# Redesigning an antibody Fv against a Bacillota nucleotidyltransferase domain

The target is a polymerase beta nucleotidyltransferase domain-containing protein from Bacillota.

Target sequence: MTIDSLKKVILSIANKYPIKKVFLFGSRAEKTDHENSDVDLIMEFFVPISLLTLSKIKLELEEILKLKVDIVHGPVRETDLIEIGKVVEVYAA

Starting Fv, with VH and VL each numbered sequentially: VH: QVQLVQSGAEVKKPGASVKVSCKAFGYTFTDYDLHWVRQAPGQGLEWVGWIFPENGFTRYAQKFQGRVTMTRDTSISTAYMELSRLRSDDTAVYYCARPPLTVFGDKASWGQGTMVTVSS VL: DIQMTQSPSSVSASVGDRVTIACQASQYGIIPVNWYQQRPGKAPQLLIYKDSSLESGVPSRFSGSGSGTDFTLTINSLQPEDFATYYCQQEGRYPLTFGGGTKLEIK

The predicted pose of the binder on its target:
């Protein structure tokens, strides 16, 4: 999985949901990933969404990517970024 | 069965408004975005905008910004598109469409279309 | 706005033929492309999404490909039901925009 292929997948999802920004974090952002590493994302939304909708986004991404996807409901605070580590912006509305 | 049923044809004069409805059947209305697409007679497709029914969030194509309003009533699983200050070049068939959600095997669905004719 | 230039605007073909329809995006970037079929008097129907993924129930004779700004729909071994108008659509940037359409007619 390349960052550009991830961006293309995220664009298609972002046209279905009120997604504002998406950031990649974890091993794939740190470039310590292996082939089967999880895809760790922070998603910010223009408006509040239900946990059910967030789960549907996660499941749709997993179906397309064929990888486990973990989604943190953003925004995250700068203090949380210290614990999260490197982030890569993969989508902005 | 998933179905989108639209309101009937409308004839309007320039300067009037039209409100087209789209009632959803066979799925959870708040789970999917809903798009509006129009097609002038003998012409191609033009995206008007979309609504997310869970919370009413909308995006419109810039050319319609200020003239289009998309709303929904979740209690009756119905979306609406209102277009104001109509002109003759707004004459088109207006479709509502639900995109696919592949994780549940749900495929895209389109309404039957609503003809809106604007004539003087 | 991203314009989608679709070619040809029409094509005549026979049952059993192979047809390729092209779309070109006016801007570079990451551009997901969908393809729709519209039969006369009917609503459009999604054939292909995200460049190359077939919608549920679409025959395997339809295929899509693309990279950069160049995207194609290929129909192998045309069937009588394939004579329709085809549209590409980009989902890379708002507004979502369609190509001008390709009318596929029986020869």
């Amino acid at each position: 999985m390349t960052i550009d292929s991830l961006k293309k997948v995220i664009l298609s999802i972002a046209n279905k949901y009120p997604i504002k920004k998406v950031f990649l974090f974890g091993s794939r952002a740190e470039k310590t990933d292996h082939e089967n590493s999880d895809v760790d994302l922070i998603m910010e939304f223009f408006v509040p969404i239900s946990l059910l909708t967030l789960s549907k986004i996660k499941l749709e991404l997993e179906e397309i990517l064929k990888l486990k996807v973990d989604i943190v409901h953003g925004p995250v605070r700068e203090t949380d970024l210290i614990e999260i580590g490197k982030v890569v912006e993969v989508y902005a509305a | 069965q998933v179905q989108l049923v639209q309101s009937g044809a409308e004839v309007k004069k320039p300067g009037a408004s039209v409100k087209v409805s789209c009632k959803a059947f066979g799925y959870t209305f708040t789970d999917y975005d809903l798009h509006w697409v129009r097609q002038a007679p003998g012409q191609g497709l033009e995206w008007v905008g979309w609504i997310f029914p869970e919370n009413g969030f909308t995006r419109y194509a810039q050319k319609f910004q200020g003239r289009v309003t998309m709303t929904r009533d979740t209690s009756i699983s119905t979306a609406y598109m209102e277009l104001s200050r109509l002109r003759s070049d707004d004459t088109a068939v207006y479709y509502c469409a639900r995109p696919p959600l592949t994780v549940f095997g749900d495929k895209a669905s389109w309404g039957q279309g609503t003809m809106v004719t604007v004539s003087s | 706005d991203i314009q989608m230039t679709q070619s040809p605007s029409s094509v005549s073909a026979s049952v059993g033929d192979r047809v390729t329809i092209a779309c070109q995006a006016s801007q570079y970037g990451i551009i997901p492309v969908n393809w729709y079929q519209q039969r006369p008097g009917k609503a459009p129907q999604l054939l292909i999404y995200k460049d190359s993924s077939l919608e549920s129930g679409v025959p395997s004779r339809f295929s899509g490909s693309g990279s950069g700004t160049d995207f194609t729909l290929t129909i192998n071994s045309l069937q009588p039901e394939d004579f329709a108008t085809y549209y590409c659509q980009q989902e890379g940037r708002y507004p979502l925009t369609f190509g001008g359409g390709t009318k596929l007619e029986i020869k």

All structures and binding effects here are computational predictions, not experimental measurements.

## Round 1: VH F52L and VL Y94W/L96N

With VH F52L and VL Y94W/L96N, the Fv is predicted to bind far worse than the starting design. Originally, the VH F52 ring rests against target Y17, P18 and T53, while VL Y94 hydrogen-bonds to target N15 and VL L96 grazes it. The variant cannot be placed reliably, so its contacts offer no explanation. The starting design remains the current lead.

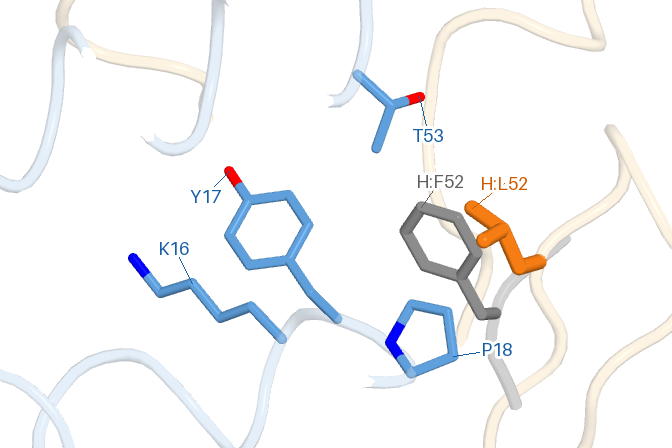
VH F52L beside target K16, Y17, P18 and T53, with the old side chain gray, the new one orange and target residues blue. These views use one predicted model apiece and draw its polar contacts as dashes; only those that persist from model to model count as bonds in the text.

## Round 2: VH D33L/P100F and VL E91H

The combination of VH D33L/P100F and VL E91H is predicted to bind better and becomes the current lead. Where VH D33 touched only target K16, leucine lies along N15, K16, Y17 and P18 and forms a backbone-to-backbone hydrogen bond with K16. VH F100 covers target N15 and K16, and the backbone bond that VH P100 made to K16 now comes from VH L101.

VL H91 gives up a hydrogen bond to target N15, and VH W50 and F52 lose touch with target Y17. Broader nonpolar contact around K16 plausibly outweighs these losses, though no substitution can be credited alone.

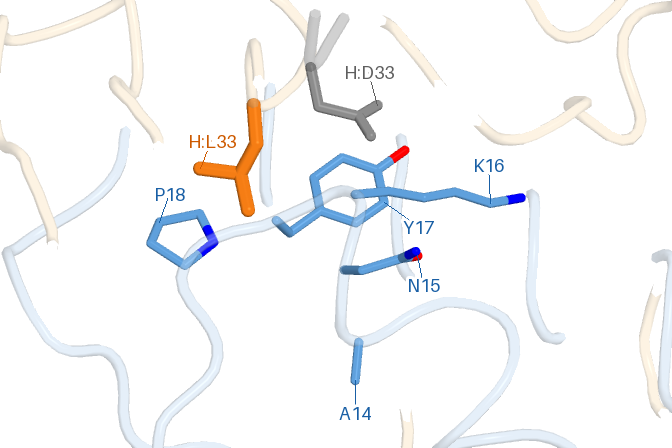
VH D33L with target A14, N15, K16, Y17 and P18.

## Round 3: VL P32Q/D51Y/H91E

Adding VL P32Q/D51Y/H91E gives a design predicted to bind better, and all three substitutions carry forward. VL Q32 keeps proline's contact with target L11 and also reaches K8, hydrogen-bonding to its backbone. The restored VL E91 bonds to target N15, while VL Y51 only brushes K8. The added hydrogen bonds may account for the gain.

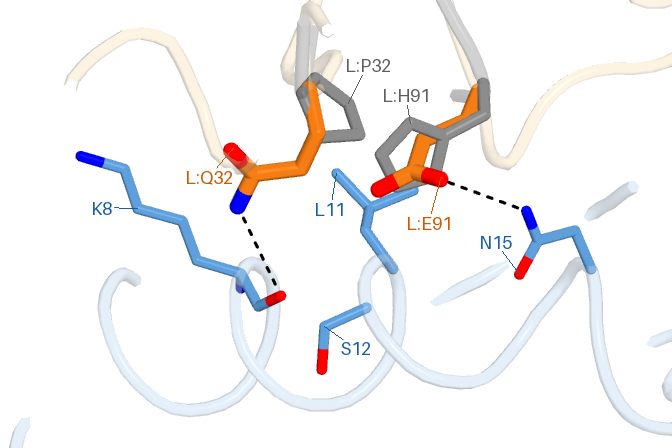
VL P32Q/H91E with target K8, L11, S12 and N15.

## Round 4: VH F100I/V103L

VH F100I/V103L is predicted to bind far worse than the current lead. The VH F100 ring covered target N15 and K16, whereas isoleucine hardly reaches K16, and neighboring VH L101 loses its backbone bond there. VH L103 retains target E60 and E63 but misses I64. Both positions stay hydrophobic, which suggests that shape matters too.

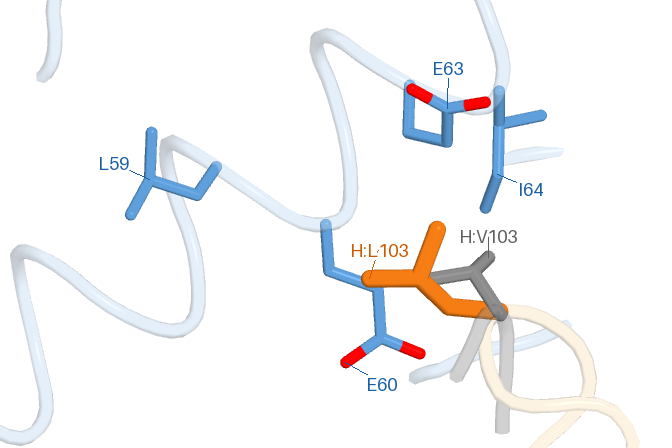
VH V103L with target L59, E60, E63 and I64.

## Round 5: VH T102L/V103N

After VH T102L/V103N, the Fv is predicted to bind much worse. Leucine gives the lightly engaged VH position 102 contacts with target S12 and I64, but VH N103 lets go of I64. VH F100 also loses target N15, and VH L101 its bond to K16. The new packing seems to come at the expense of the rest of CDR-H3.

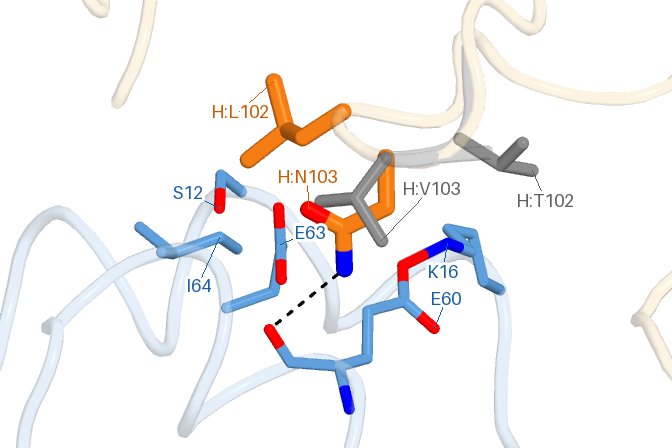
VH T102L/V103N with target S12, K16, E60, E63 and I64.

## Round 6: VH F100Y and VL E91R/R93K

Pairing VH F100Y with VL E91R/R93K yields a variant predicted to bind far worse. VH Y100 keeps the contacts with target N15 and K16, and VL K93 gains a bond to the target A92 backbone. VL R91 trades glutamate's hydrogen bond to target N15 for one to the S12 backbone. Reversing a charge near a lysine-rich helix may be costly, but the contacts alone do not explain the drop.

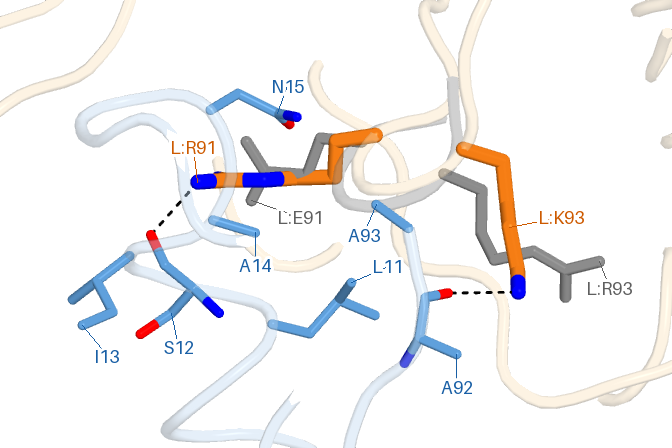
VL E91R/R93K with target L11, S12, I13, A14, N15, A92 and A93.

## Round 7: VH L33W/F100S/L101D

The VH L33W/F100S/L101D variant is predicted to bind much worse. In the current lead, all three positions converge on target K16. No dependable pose emerges for the variant, so crowding by tryptophan and lost packing at serine are only guesses.

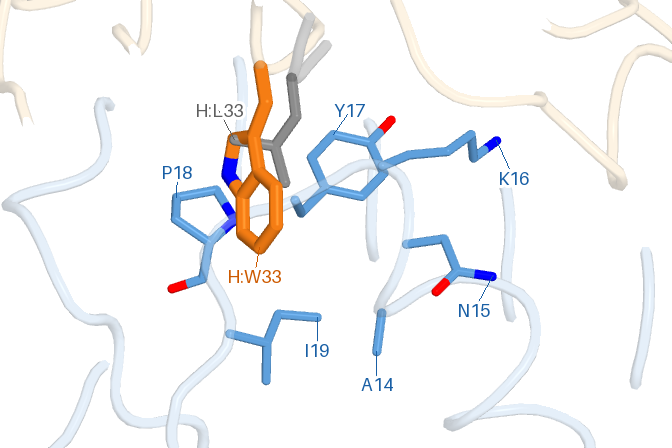
VH L33W with target A14, N15, K16, Y17, P18 and I19.

## Round 8: VH V103P and VL Q32Y/Y94M

With VH V103P and VL Q32Y/Y94M, the design is predicted to bind far worse. VL Y32 preserves glutamine's contacts and adds target S12. However, VH P103 loses target E63 and I64, and VL M94 lacks tyrosine's hydrogen bond to the target A14 backbone. Those losses could outweigh the added contact.

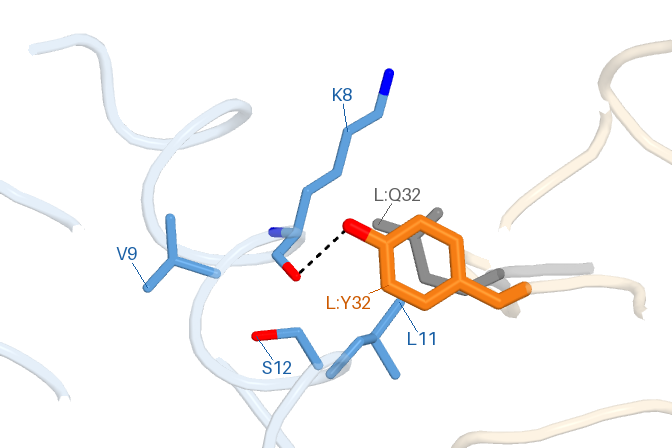
VL Q32Y with target K8, V9, L11 and S12.

## Round 9: VH Y32H/H35G

VH Y32H/H35G is predicted to bind much worse. In the current lead, VH Y32 leans on target Y17, and VH H35 hydrogen-bonds to the target N15 backbone. Glycine has no side chain to supply that bond, but without a trustworthy model of the complex, the cause stays uncertain.

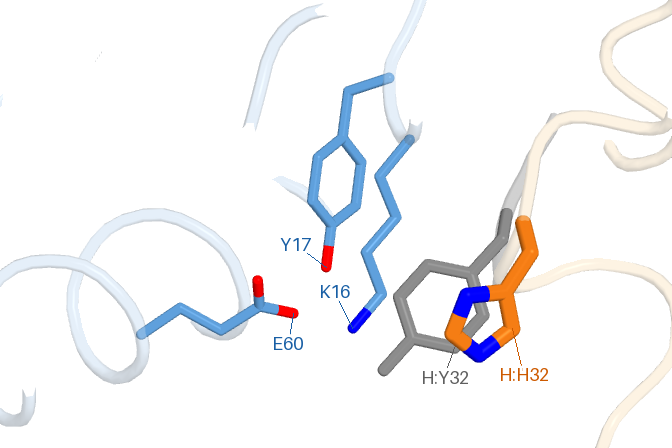
VH Y32H with target K16, Y17 and E60.

## Round 10: VH L33N/F100P/A108G

An Fv carrying VH L33N/F100P/A108G is predicted to bind far worse. VH N33 adds hydrogen bonds to the backbone of target N15 and Y17, but loses leucine's packing against N15 and P18. VH P100 offers a backbone bond to target K16 in place of the ring's contacts, while VH position 108 has no lasting contact either way. Extra hydrogen bonds apparently cannot replace the nonpolar cover here.

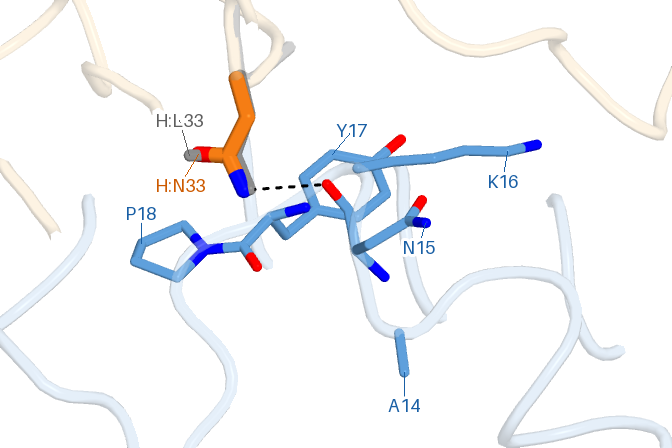
VH L33N with target A14, N15, K16, Y17 and P18.

## Round 11: VH F52M/F100N

Introducing VH F52M/F100N produces a design predicted to bind much worse. It removes the ring against target P18 and the ring over N15 and K16. Lost aromatic packing is a reasonable suspect, although the new pose is too uncertain to confirm it.

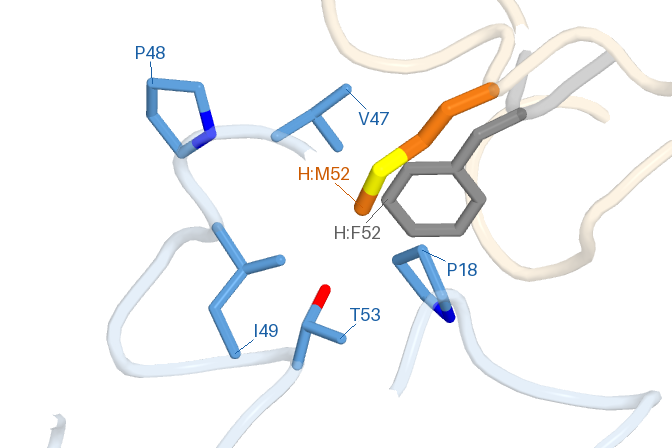
VH F52M with target P18, V47, P48, I49 and T53.

## Round 12: VH F104Y and VL Q32L

With VH F104Y and VL Q32L, the Fv is predicted to bind better and takes over as the current lead. VL L32 gives up glutamine's hold on target K8 and settles against L11 and S12. Target K8 now hydrogen-bonds to VL Y51, and VL R93 bonds to the target A92 backbone.

Leucine seems a natural partner for the nonpolar target L11. VH position 104 makes no persistent contact before or after, but an indirect contribution cannot be excluded.

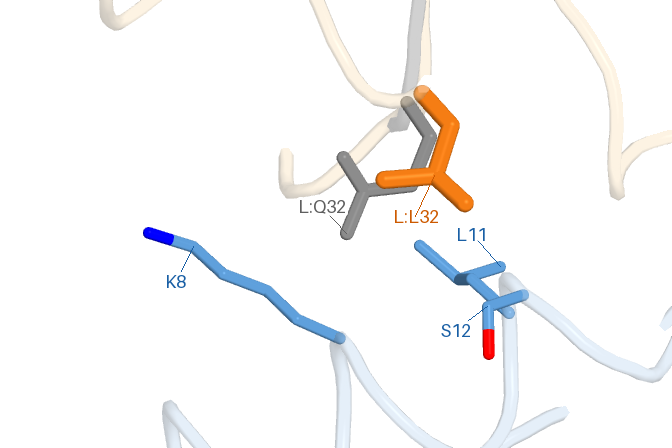
VL Q32L with target K8, L11 and S12.

## Round 13: VH D31E/L33I and VL L32Y

The design combining VH D31E/L33I and VL L32Y is predicted to bind far worse. VH E31 preserves the salt bridge to target K56. VH I33, branched closer to the backbone than leucine, misses target P18, and VL Y32 exchanges target L11 for K8. VH V103 also loses target E63 and I64, so the cost may be spread over several nonpolar contacts.

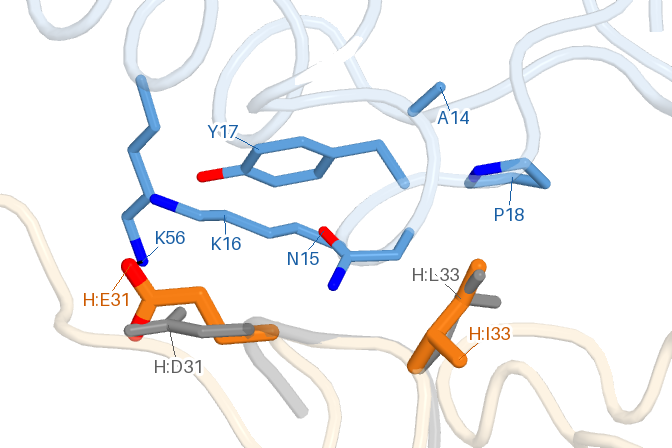
VH D31E/L33I with target A14, N15, K16, Y17, P18 and K56.

## Round 14: VH E54D/G56D/V103P

VH E54D/G56D/V103P is predicted to bind much worse. VH E54 hydrogen-bonds to target S50 and T53, and aspartate loses both, perhaps because it is a carbon shorter. VH D56 finds no stable partner. As in round 8, VH P103 keeps target E60 but drops E63 and I64.

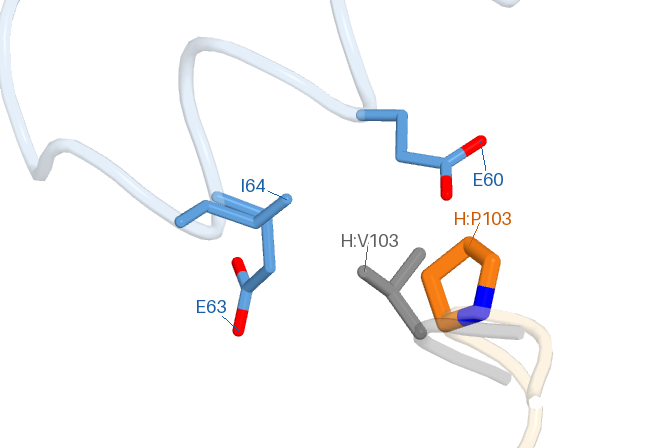
VH V103P with target E60, E63 and I64.

## Round 15: VH Y32M and VL I30M/L32F

After VH Y32M and VL I30M/L32F, the Fv is predicted to bind far worse. VL I30 spans target D4, K7, K8 and L11, whereas methionine holds only K7. VH M32 shifts from target Y17 to K16. VL F32 adds target K8 to leucine's contacts, apparently too little to compensate.

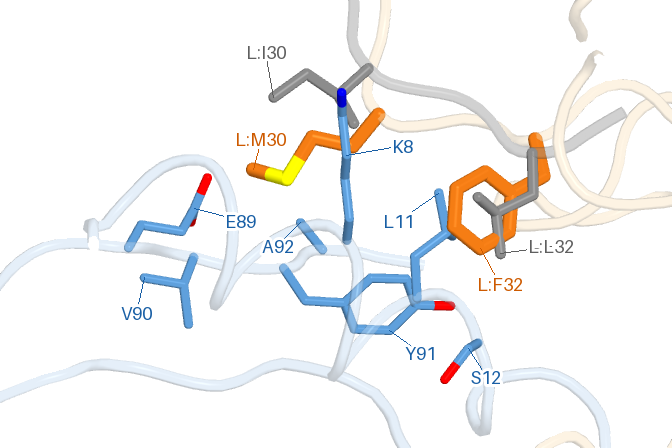
VL I30M/L32F with target K8, L11, S12, E89, V90, Y91 and A92.

## Round 16: VH E54N and VL Y51D/Y94S

VH E54N together with VL Y51D/Y94S is predicted to bind worse. VH N54 merely skims target S50 and T53, without glutamate's hydrogen bonds, again suggesting that reach matters. VL D51 replaces a hydrogen bond to target K8 with a salt bridge, and VL S94 sits against target A93, which tyrosine only grazed. These gains do not rescue the combination.

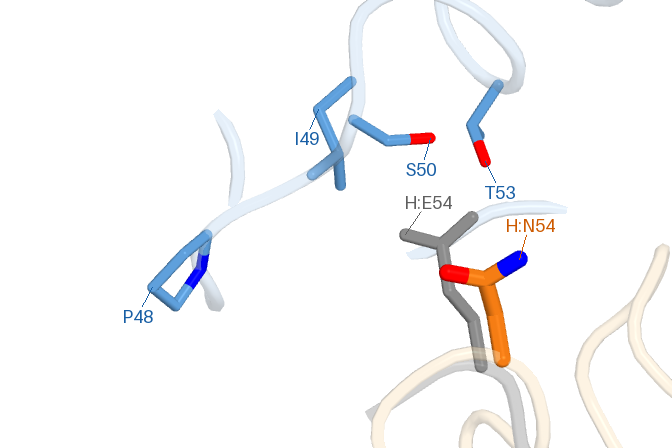
VH E54N with target P48, I49, S50 and T53.

## Round 17: VH R59K/F100Y

The VH R59K/F100Y variant is predicted to bind worse. VH K59 touches target F46 as arginine did. VH Y100 loses target N15 and only skirts S12 and K16, while VH L101 loses its bond to K16. The added hydroxyl may unsettle the loop, though tyrosine kept its contacts in round 6, so any such effect depends on context.

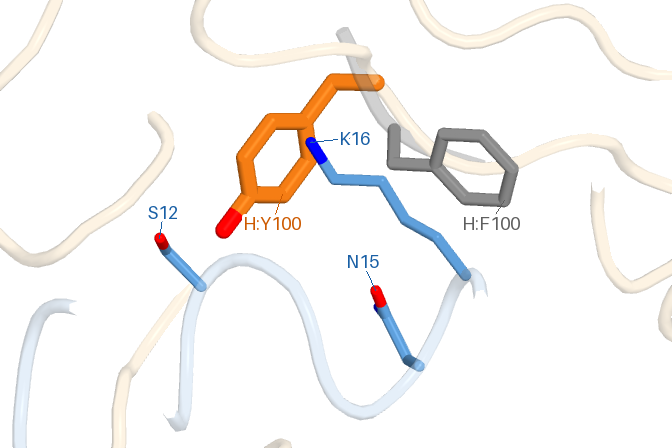
VH F100Y with target S12, N15 and K16.

## Round 18: VH F52I and VL I31T/Y94W

With VH F52I and VL I31T/Y94W, the design is predicted to bind far worse. In the current lead, VH F52 rests on target P18, while VL I31 and Y94 touch the target only lightly. The variant has no reliable pose to interpret. Like round 1, it both removes VH F52 and introduces VL W94, so their effects cannot be separated.

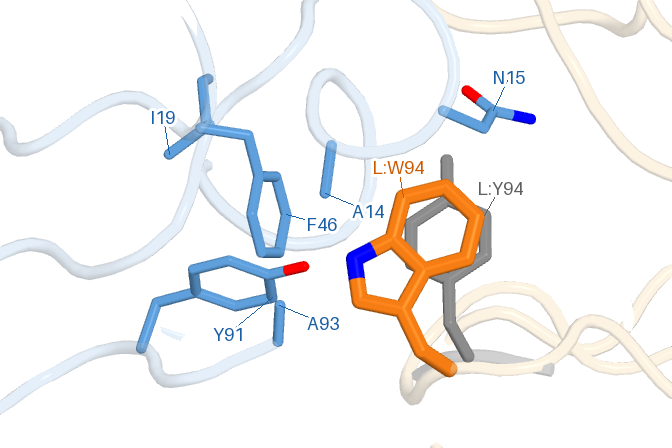
VL Y94W, laid onto the earlier design's pose, with target A14, N15, I19, F46, Y91 and A93.

## The resulting design: VH D33L/P100F/F104Y and VL P32L/D51Y

The round 12 design is the best overall. It is predicted to bind far better than the starting Fv, and its interface is modelled with confidence.

Final sequences: VH: QVQLVQSGAEVKKPGASVKVSCKAFGYTFTDYLLHWVRQAPGQGLEWVGWIFPENGFTRYAQKFQGRVTMTRDTSISTAYMELSRLRSDDTAVYYCARPFLTVYGDKASWGQGTMVTVSS VL: DIQMTQSPSSVSASVGDRVTIACQASQYGIILVNWYQQRPGKAPQLLIYKYSSLESGVPSRFSGSGSGTDFTLTINSLQPEDFATYYCQQEGRYPLTFGGGTKLEIK

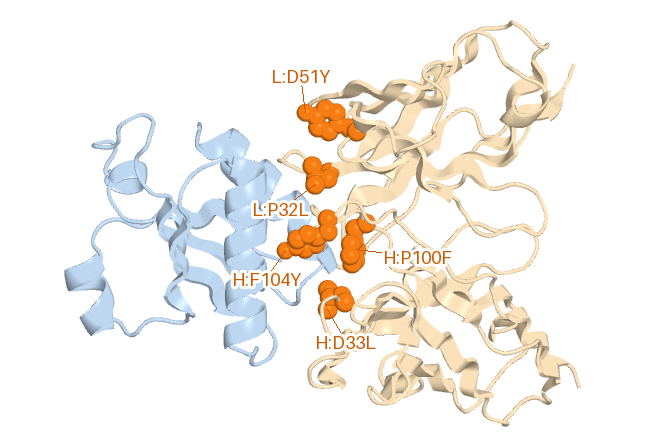
The final complex, with the target pale blue, the binder pale orange and side chains that differ from the start as orange spheres.

## What this target wants from a binder

The predictions favor close-fitting nonpolar cover over target N15 through P18: leucine at VH 33, phenylalanine at VH 100, and the rings of VH Y32, W50 and F52. Hydrogen bonds complete this center, from VH H35 and VL E91 to target N15 and from the VH L33 and L101 backbones to target K16.

Around it, they favor aliphatic side chains against the helices, with VL I30 and L32 on target L11 and VH V103 reaching target I64. The preferred polar contacts include a long acidic side chain at VH 54 for target S50 and T53, and an acid at VH 31 facing target K56.

The predictions argue against replacing VH F52 or F100, shortening VH E54, and putting proline at VH 103, an aromatic at VL 32 or arginine at VL 91. Because substitutions always came in groups, these preferences are inferences. Across them, neither similar chemistry nor an extra hydrogen bond reliably preserves predicted binding when existing packing is lost.